# Minibinder design against a peptidase M15A domain protein

The target is the peptidase M15A C-terminal domain-containing protein from Candidatus Zymogenus saltonus.

Target sequence: MGNMTEDDWKRVKYFTSNEGWGDPFRMDRELIFLMDTLRGLFHHPFVIHCGYQRRPEKPKSQHNFGRAADFHIEGISFRDAVDLMLAFIGPPPRGLGAADNIGLGIYPHWNNPGFHLDTRGERARWGAVNENGRQIYVSFAAAYDKIGG

Starting binder: MSERERRRREALEAVLRYLREDPGLSPETVEDYRETIEQAMRLLPDFDPSSEEFIRFLARFLR

The predicted pose of the binder on its target:
């Protein structure tokens, strides 16, 4: 699919290249247009925390390749935002348009509870919670149970 | 029932007709999508399941 170009950014409706993408021209085109579509459907702002970011200690992180973004959704509770995300990119029979190439992580204990979304080329679902001041990776379901707690 | 609620029910029926006409979808799968679309409609007061944007999303990501 490839990286975003100047012309690609002109076609994006709900984001601009000057948000928290890091290097907007290293961002994966498939990811950006997926997020633009979801943003339009959700009718709520997505606030970008990071996109392309070199992570030498985590060489498999999709952020190294611009295929991932961390963000939160404003104007709606985190639980409702997670339910919407599952409705649109979850697996059949539970999700519309199941995406077998999409990684989705939920982070209920960030200062702004939010998401990691990526186009890694395979299905991945997970969560992370804060236990004793440390971020611990858990199942999606376990993190979901910790929303609000 | 308000006129807004009537229009939203009609939008739901329109997208369900679109899904039922897809030869790649079983009736069971269409029913699962109905429940998911209804949830999205409850969570998003302005969500229109018959919109061009949503129909394109379905066509792109349904399979």
């Amino acid at each position: 699919m490839g990286n975003m170009t100047e012309d690609d950014w002109k076609r994006v409706k709900y984001f601009t290249s000057n948000e928290g993408w890091g290097d907007p021209f290293r961002m994966d085109r498939e990811l950006i247009f997926l997020m633009d579509t979801l943003r339009g459907l959700f009718h709520h702002p997505f606030v970008i925390h990071c996109g392309y970011q070199r992570r030498p200690e985590k060489p498999k992180s999709q952020h190294n390749f611009g295929r991932a973004a961390d963000f939160h959704i404003e104007g709606i509770s985190f639980r409702d935002a997670v339910d919407l995300m599952l409705a649109f990119i979850g697996p059949p029979p539970r999700g519309l348009g199941a995406a077998d190439n999409i990684g989705l992580g939920i982070y209920p204990h960030w200062n702004n509870p939010g998401f990691h979304l990526d186009t890694r080329g395979e299905r991945a679902r997970w969560g992370a919670v804060n236990e004793n001041g440390r971020q611990i990776y858990v199942s999606f379901a376990a993190a979901y149970d910790k929303i609000g707690g | 029932m308000s006129e807004r609620e009537r229009r939203r029910r009609e939008a739901l029926e329109a997208v369900l007709r679109y899904l039922r006409e897809d030869p790649g979808l079983s009736p069971e799968t269409v029913e699962d999508y109905r429940e998911t679309i209804e949830q999205a409609m409850r969570l998003l007061p302005d969500f229109d399941p018959s919109s061009e944007e949503f129909i394109r999303f379905l066509a792109r990501f349904l399979r």

All structures and binding effects described here are predicted by computation, and none has been measured in a laboratory.

## The binder's loops and helix ends

Round 1 tries p.Asp46Leu/p.Leu62Met, a large predicted loss. Both binder positions lie in loops, where Asp46 only grazes target His43 and Leu62 grazes target Gly97. The variant has no reliable modelled placement on the target. Such faint contacts do not explain the loss, and neither mutation can be blamed alone.

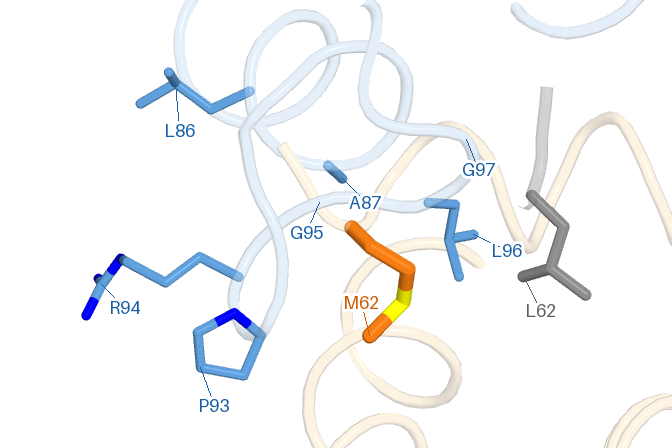
The p.Leu62Met site, laid onto the parent's pose near target Leu96 and Gly97, with the old side chain gray, the new one orange and target residues blue. In every panel, a dashed line is a polar contact in that particular model; the description keeps to bonds found in a majority of the models.

In round 2, p.Phe61Tyr is expected to help. Near the end of binder helix 3, the ring still rests on target Leu34, and the residue gains a hydrogen bond with target Ala98. That bond joins the two backbones, so the new hydroxyl takes no direct part, though it may shift how the helix end settles. This variant becomes the parent sequence.

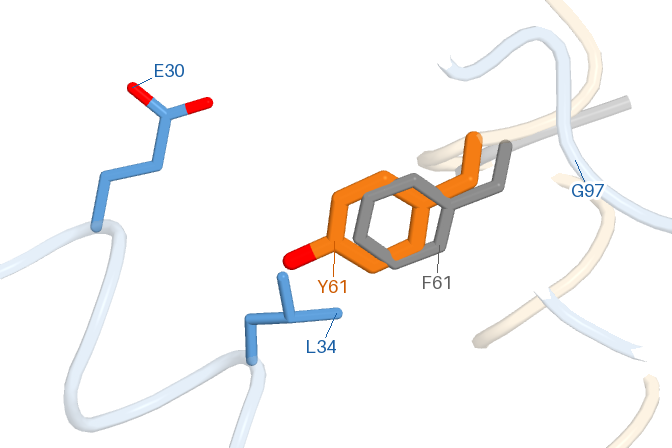
Binder p.Phe61Tyr with target Glu30, Leu34 and Gly97.

Round 3 brings p.Leu44Val/p.Leu58Asn, predicted to be very harmful. In the parent, binder loop residue Leu44 lies against target Phe42 and Leu84, while Leu58 in helix 3 just reaches target Leu96. The variant cannot be placed with confidence. Shortening one hydrophobic side chain and making another polar could each contribute, so the parent sequence stays.

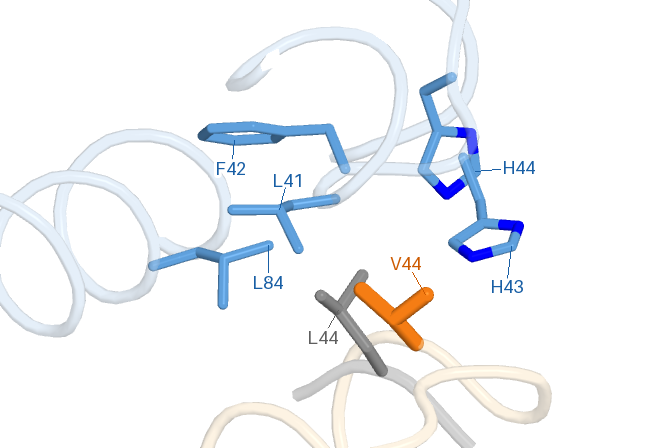
Binder p.Leu44Val with target Leu41, Phe42 and Leu84.

The mutation in round 4, p.Leu43Tyr, is also a large predicted loss. Leu43 of binder helix 2 sits against target Asp80, Asp83 and Leu84, and with tyrosine no dependable complex emerges. Despite the two acidic neighbours, a hydroxyl-bearing ring seems unsuited here, perhaps because it is too bulky.

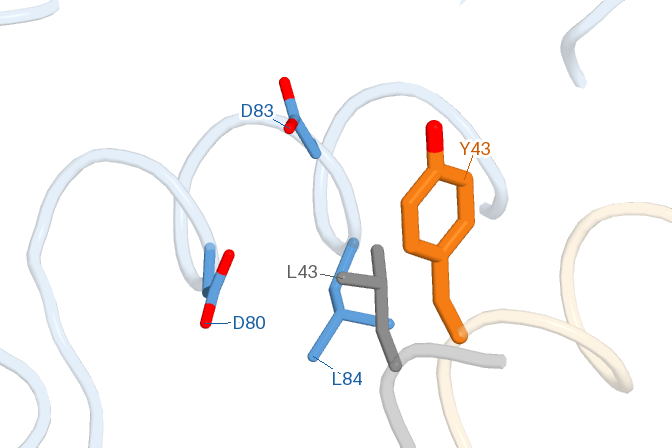
Binder p.Leu43Tyr with target Asp80, Asp83 and Leu84.

## The contact faces of helices 2 and 3

Round 5 combines p.Arg9Glu/p.Thr36Val for a predicted gain, and both are carried forward. Binder position 9, in helix 1, makes no consistent target contact with either side chain. In helix 2, Val36 keeps threonine's contacts with target Ala87, Gly95 and Leu96 and adds Arg94.

Swapping a hydroxyl for a methyl plausibly suits this largely nonpolar spot, although the two mutations are never separated. Elsewhere, binder Tyr33 reaches target Pro92 and binder Asp46 forms a backbone hydrogen bond to target His43, while binder Leu43 loses target Asp83.

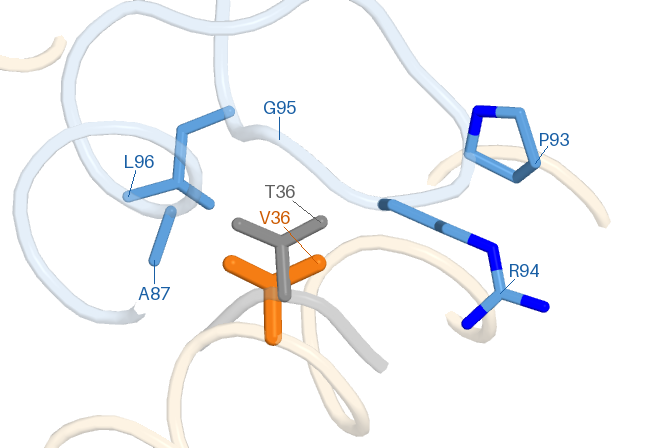
Binder p.Thr36Val with target Ala87, Arg94, Gly95 and Leu96.

In round 6, p.Phe57Val is expected to hurt badly. Phe57 of binder helix 3 spans target Thr37, Leu41 and Phe88, and the valine variant finds no convincing bound position. Valine is hydrophobic too, but probably too short to cover the same surface, and it is less comfortable in a helix.

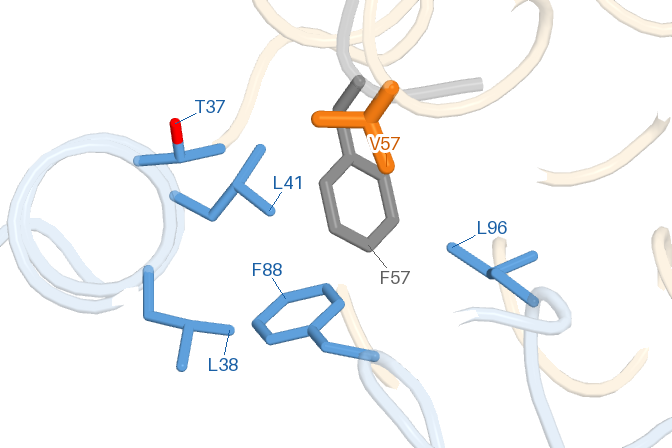
Binder p.Phe57Val with target Thr37, Leu41 and Phe88.

Round 7 introduces p.Ala40Ile, which is predicted to be helpful and joins the parent sequence. Alanine in binder helix 2 touches only target Phe88, whereas isoleucine also reaches Leu84 and Ala87. The larger side chain appears to fill spare room on a hydrophobic surface. Binder Leu43 regains target Asp83, and the gain comes even though binder Asp46 loses its packing and hydrogen bond with target His43.

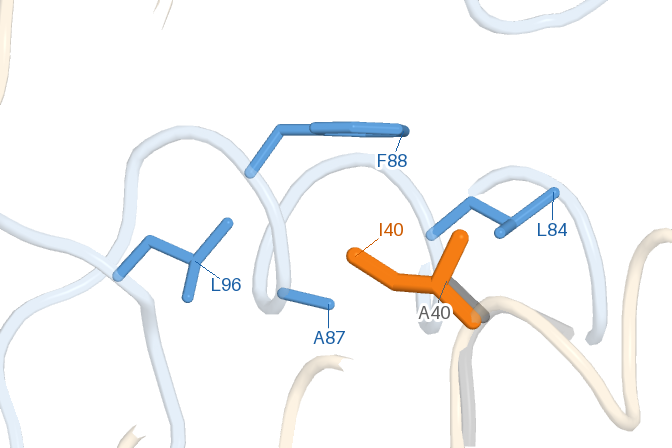
Binder p.Ala40Ile with target Leu84, Ala87 and Phe88.

With p.Asp32Leu, round 8 is predicted to be harmless but no improvement, and the parent sequence stands. Either side chain on binder helix 2 leans on target Pro93. Trading charge for hydrophobicity adds no partner, which suggests a tolerant position at the rim.

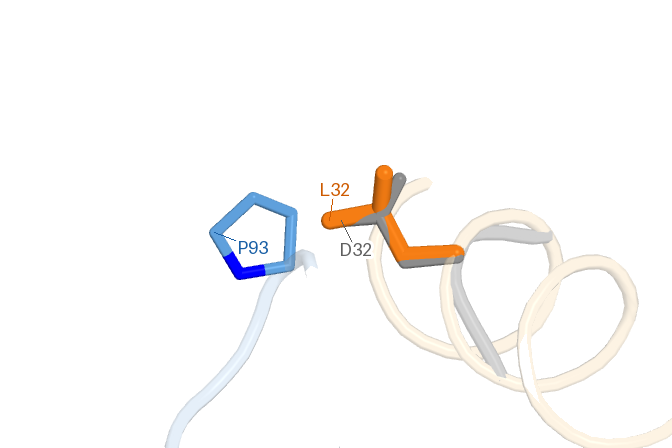
Binder p.Asp32Leu beside target Pro93.

## Around target Leu41, Phe88 and Leu96

Round 9 pairs p.Phe47Asn/p.Leu58Val, and the result is a large predicted loss. Binder loop residue Phe47 originally meets target Phe88, and Leu58 brushes target Leu96. No trustworthy arrangement is found for the variant. Losing the contact between two aromatic rings is a plausible cause, but the change at 58 may share the blame.

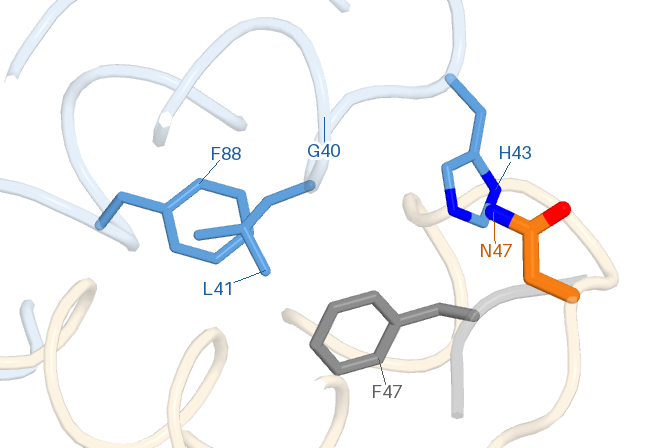
Binder p.Phe47Asn, laid onto the parent's pose, with target Leu41, His43 and Phe88.

For round 10, p.Gln39Lys/p.Leu62Lys makes essentially no predicted difference and is not kept. In binder helix 2, Lys39 lies against target Asp83, which glutamine only skims, while Lys62 largely gives up leucine's hold on target Leu96. Binder Leu58 moves onto that target leucine, and binder Tyr61 recovers its backbone bond with target Ala98, absent from the current parent. These small shifts may cancel.

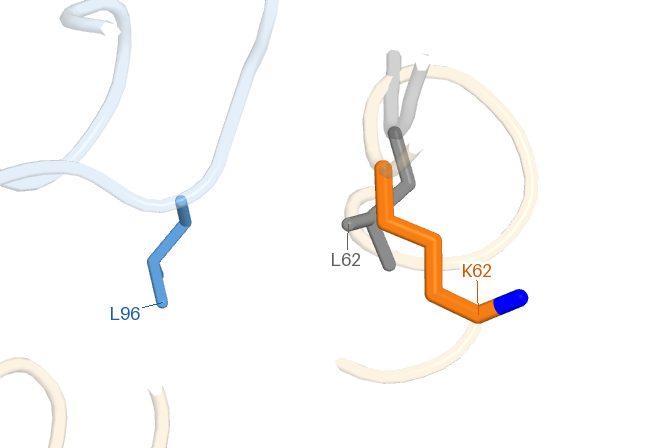
Binder p.Leu62Lys beside target Leu96.

Round 11 tests p.Glu53Ser/p.Phe57Tyr, predicted to be harmless without displacing the parent sequence. In binder helix 3, Glu53 rests on target Gly40 and Leu41, while serine scarcely reaches Leu41. Tyr57 retains target Thr37, Leu41 and Phe88, adds Leu38 and Ala98, and hydrogen-bonds to the Phe88 backbone. Keeping a ring seems to preserve the fit, but the extra contacts bring the pair no net benefit.

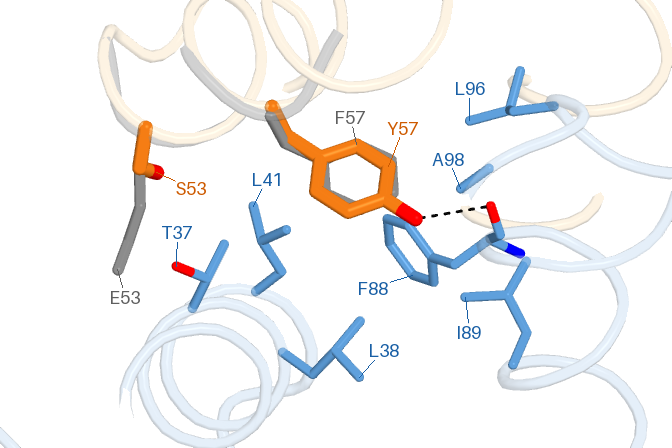
Binder p.Glu53Ser/p.Phe57Tyr with target Thr37, Leu38, Leu41, Phe88 and Ala98.

In round 12, p.Phe47Leu is expected to hurt. The binder's loop leucine contacts target Leu41 in place of Phe88, and binder Ile40 loses target Leu84. Because this mutation comes alone, it suggests that hydrophobicity is not enough at 47, and that the ring's reach or shape matters.

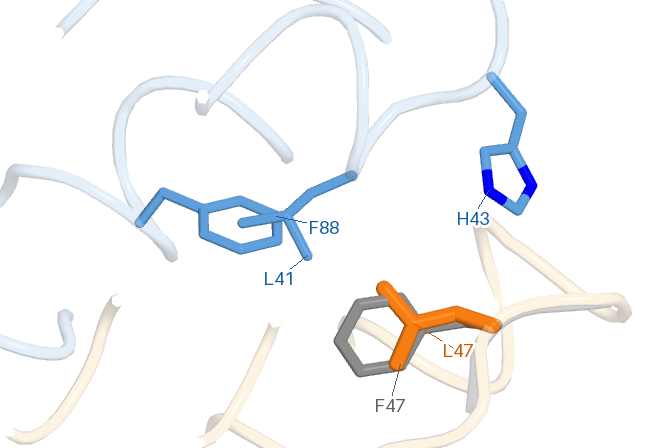
Binder p.Phe47Leu with target Leu41, His43 and Phe88.

The round 13 pair, p.Glu53Leu/p.Phe57Asp, is predicted to be severely harmful. The parent's binder Glu53 meets target Gly40 and Leu41, and its Phe57 covers target Thr37, Leu41 and Phe88, but the variant yields no credible complex. A short, charged side chain facing that mostly hydrophobic patch is the likelier problem, given round 6, though Leu53 is not tested separately.

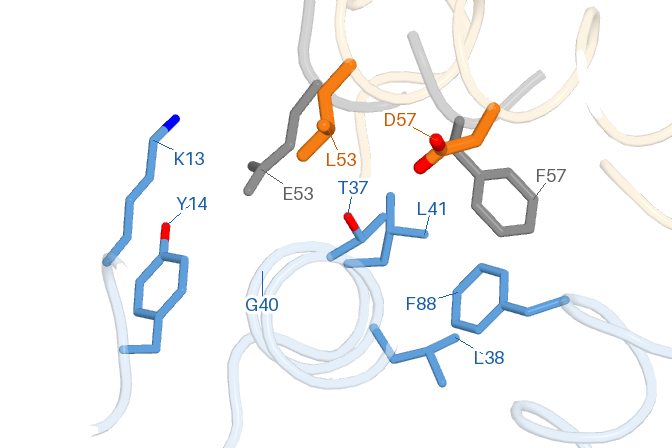
Binder p.Glu53Leu/p.Phe57Asp with target Thr37, Gly40, Leu41 and Phe88.

## Along helix 3

Round 14 gives a predicted loss with p.Leu58Tyr. Old and new binder side chains both make only glancing contact with target Leu96, and binder Phe57 even adds target Leu38. The contacts leave the loss unexplained. Since both earlier variants that replace Leu58 also fare poorly, it may support the binder's own fold.

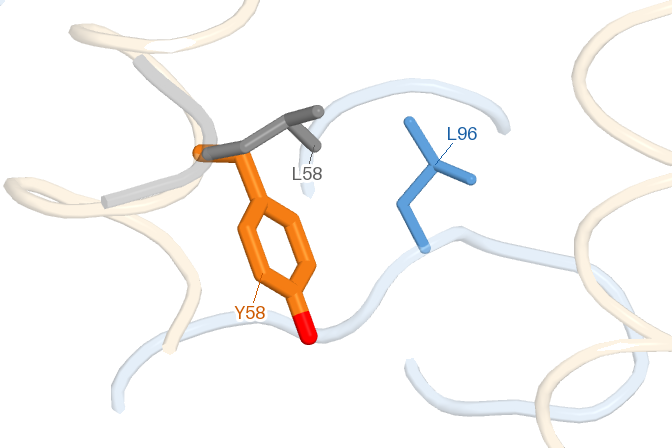
Binder p.Leu58Tyr beside target Leu96.

Next, p.Tyr61His in round 15 is predicted to be neutral and is left behind. Histidine leaves target Leu34 for light contacts with Leu96, Gly97 and Ala98, while binder Phe57 loses target Thr37. This end of the helix appears able to settle in more than one way.

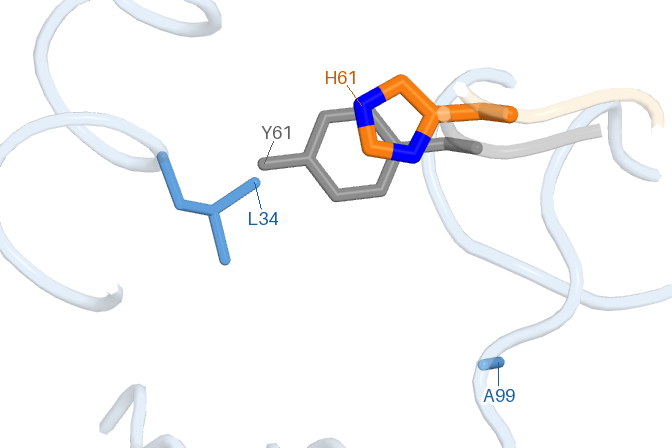
Binder p.Tyr61His with target Leu34 and Ala99.

Round 16, p.Glu53Pro, is expected neither to help nor to hurt, so the parent sequence remains. Proline gives up target Gly40 and keeps only a trace of contact with Leu41, and binder Ile40 loses target Leu84. Proline usually disrupts helices but is often accepted in the first turn, which may explain the tolerance here.

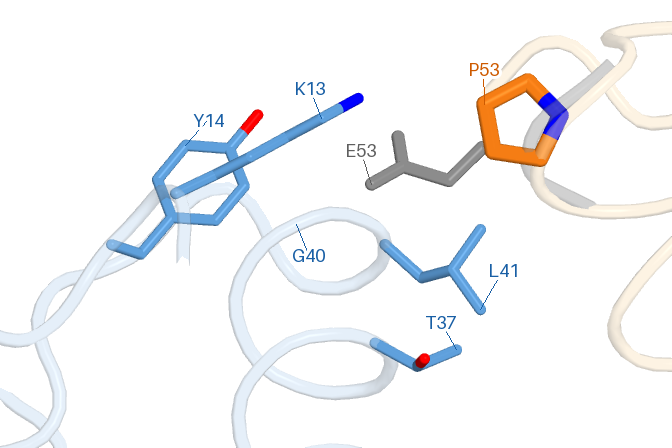
Binder p.Glu53Pro with target Thr37, Gly40 and Leu41.

## The target's Arg94 loop and neighbouring helices

In round 17, p.Gln39Arg/p.Leu62Ala is a predicted gain and becomes the parent sequence. Binder Arg39 exchanges glutamine's faint contact with target Asp83 for a hydrogen bond to the backbone of target Arg94. Binder Ala62 still rests on target Leu96 despite its smaller size, and binder Tyr61 regains its backbone bond with target Ala98.

Arginine's long reach and several hydrogen-bond donors may suit the target loop, where Lys39 makes no such bond in round 10. However, position 62 also differs between those rounds, so the credit remains shared.

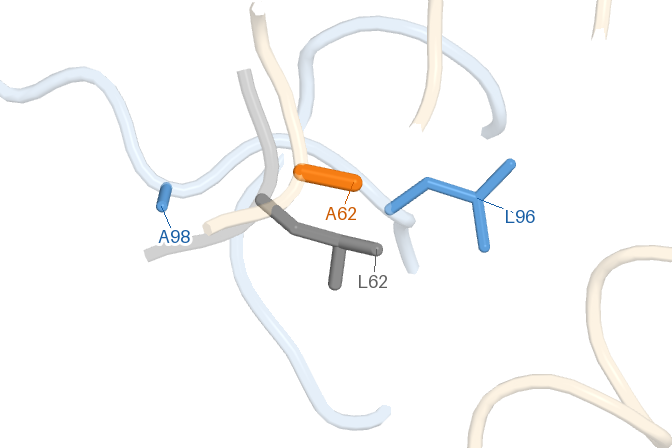
Binder p.Leu62Ala with target Leu96 and Ala98.

Round 18 makes p.Val36His, which is expected to hurt greatly. Histidine keeps target Ala87, Gly95 and Leu96 and replaces valine's packing on Arg94 with a hydrogen bond to its backbone. Binder Arg39 loses its own bond to that residue and binder Asp32 leaves target Pro93, although binder Glu53 picks up target Leu41. The larger polar ring probably crowds a site that fits threonine or valine.

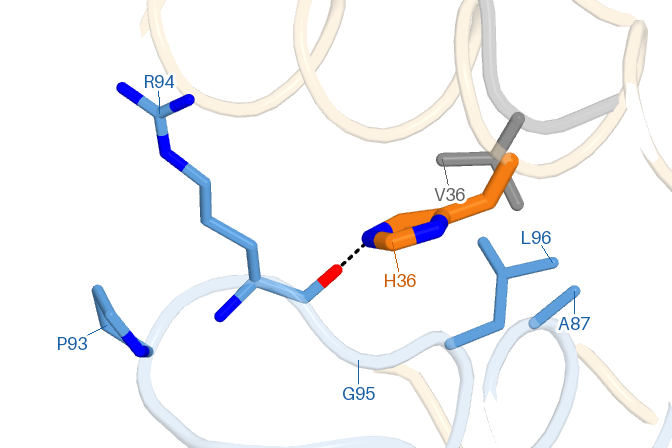
Binder p.Val36His with target Ala87, Pro93, Arg94, Gly95 and Leu96.

In round 19, p.Phe47Val/p.Phe57Ile is a large predicted loss. The parent's two rings both touch target Phe88, and binder Phe57 also covers target Thr37, Leu41 and Leu96. With branched aliphatic side chains in their place, the binder's position becomes uncertain. Their separate effects are unknown, but the result agrees with the single mutations in rounds 6 and 12.

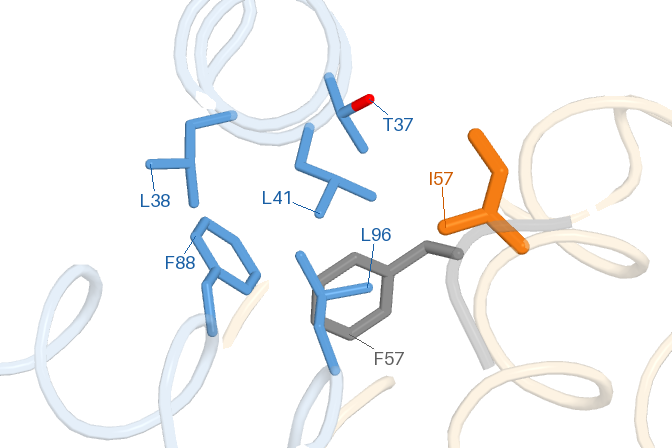
Binder p.Phe57Ile with target Thr37, Leu41, Phe88 and Leu96.

## What this target wants from a binder

The best design is the parent sequence from round 17, carrying p.Arg9Glu/p.Thr36Val/p.Gln39Arg/p.Ala40Ile/p.Phe61Tyr/p.Leu62Ala. It is a large predicted gain over the starting binder, with a confidently modelled interface.

Final binder: MSERERRREEALEAVLRYLREDPGLSPETVEDYREVIERIMRLLPDFDPSSEEFIRFLARYAR

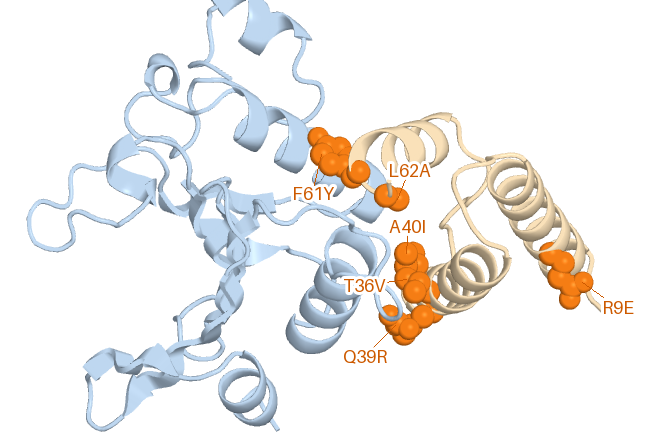
The whole final complex, with the target pale blue, the binder pale orange and the side chains that differ from the start as orange spheres.

The predictions favor hydrophobic coverage of target Leu41, Leu84, Phe88 and Leu96. On the binder, that means phenylalanine at 47, an aromatic ring at 57 and isoleucine rather than alanine at 40. Binder Tyr33, Ile37 and Phe54 also contact this surface but are never varied. Leucine is the safest choice at binder positions 43, 44 and 58, although the evidence for 44 comes only from a double mutation.

Toward the target's Arg94 loop, the predictions favor compact valine at binder position 36, arginine at 39, tyrosine or histidine at 61 and alanine at 62. Support for Val36, Arg39 and Ala62 comes from paired mutations. Binder positions 32 and 53 appear more forgiving.

The changes to avoid are smaller, nonaromatic replacements at binder positions 47 and 57, and the rings tried at 36, 43 and 58. An added contact or hydrogen bond is no assurance of a predicted gain, particularly when a neighbour loses its own.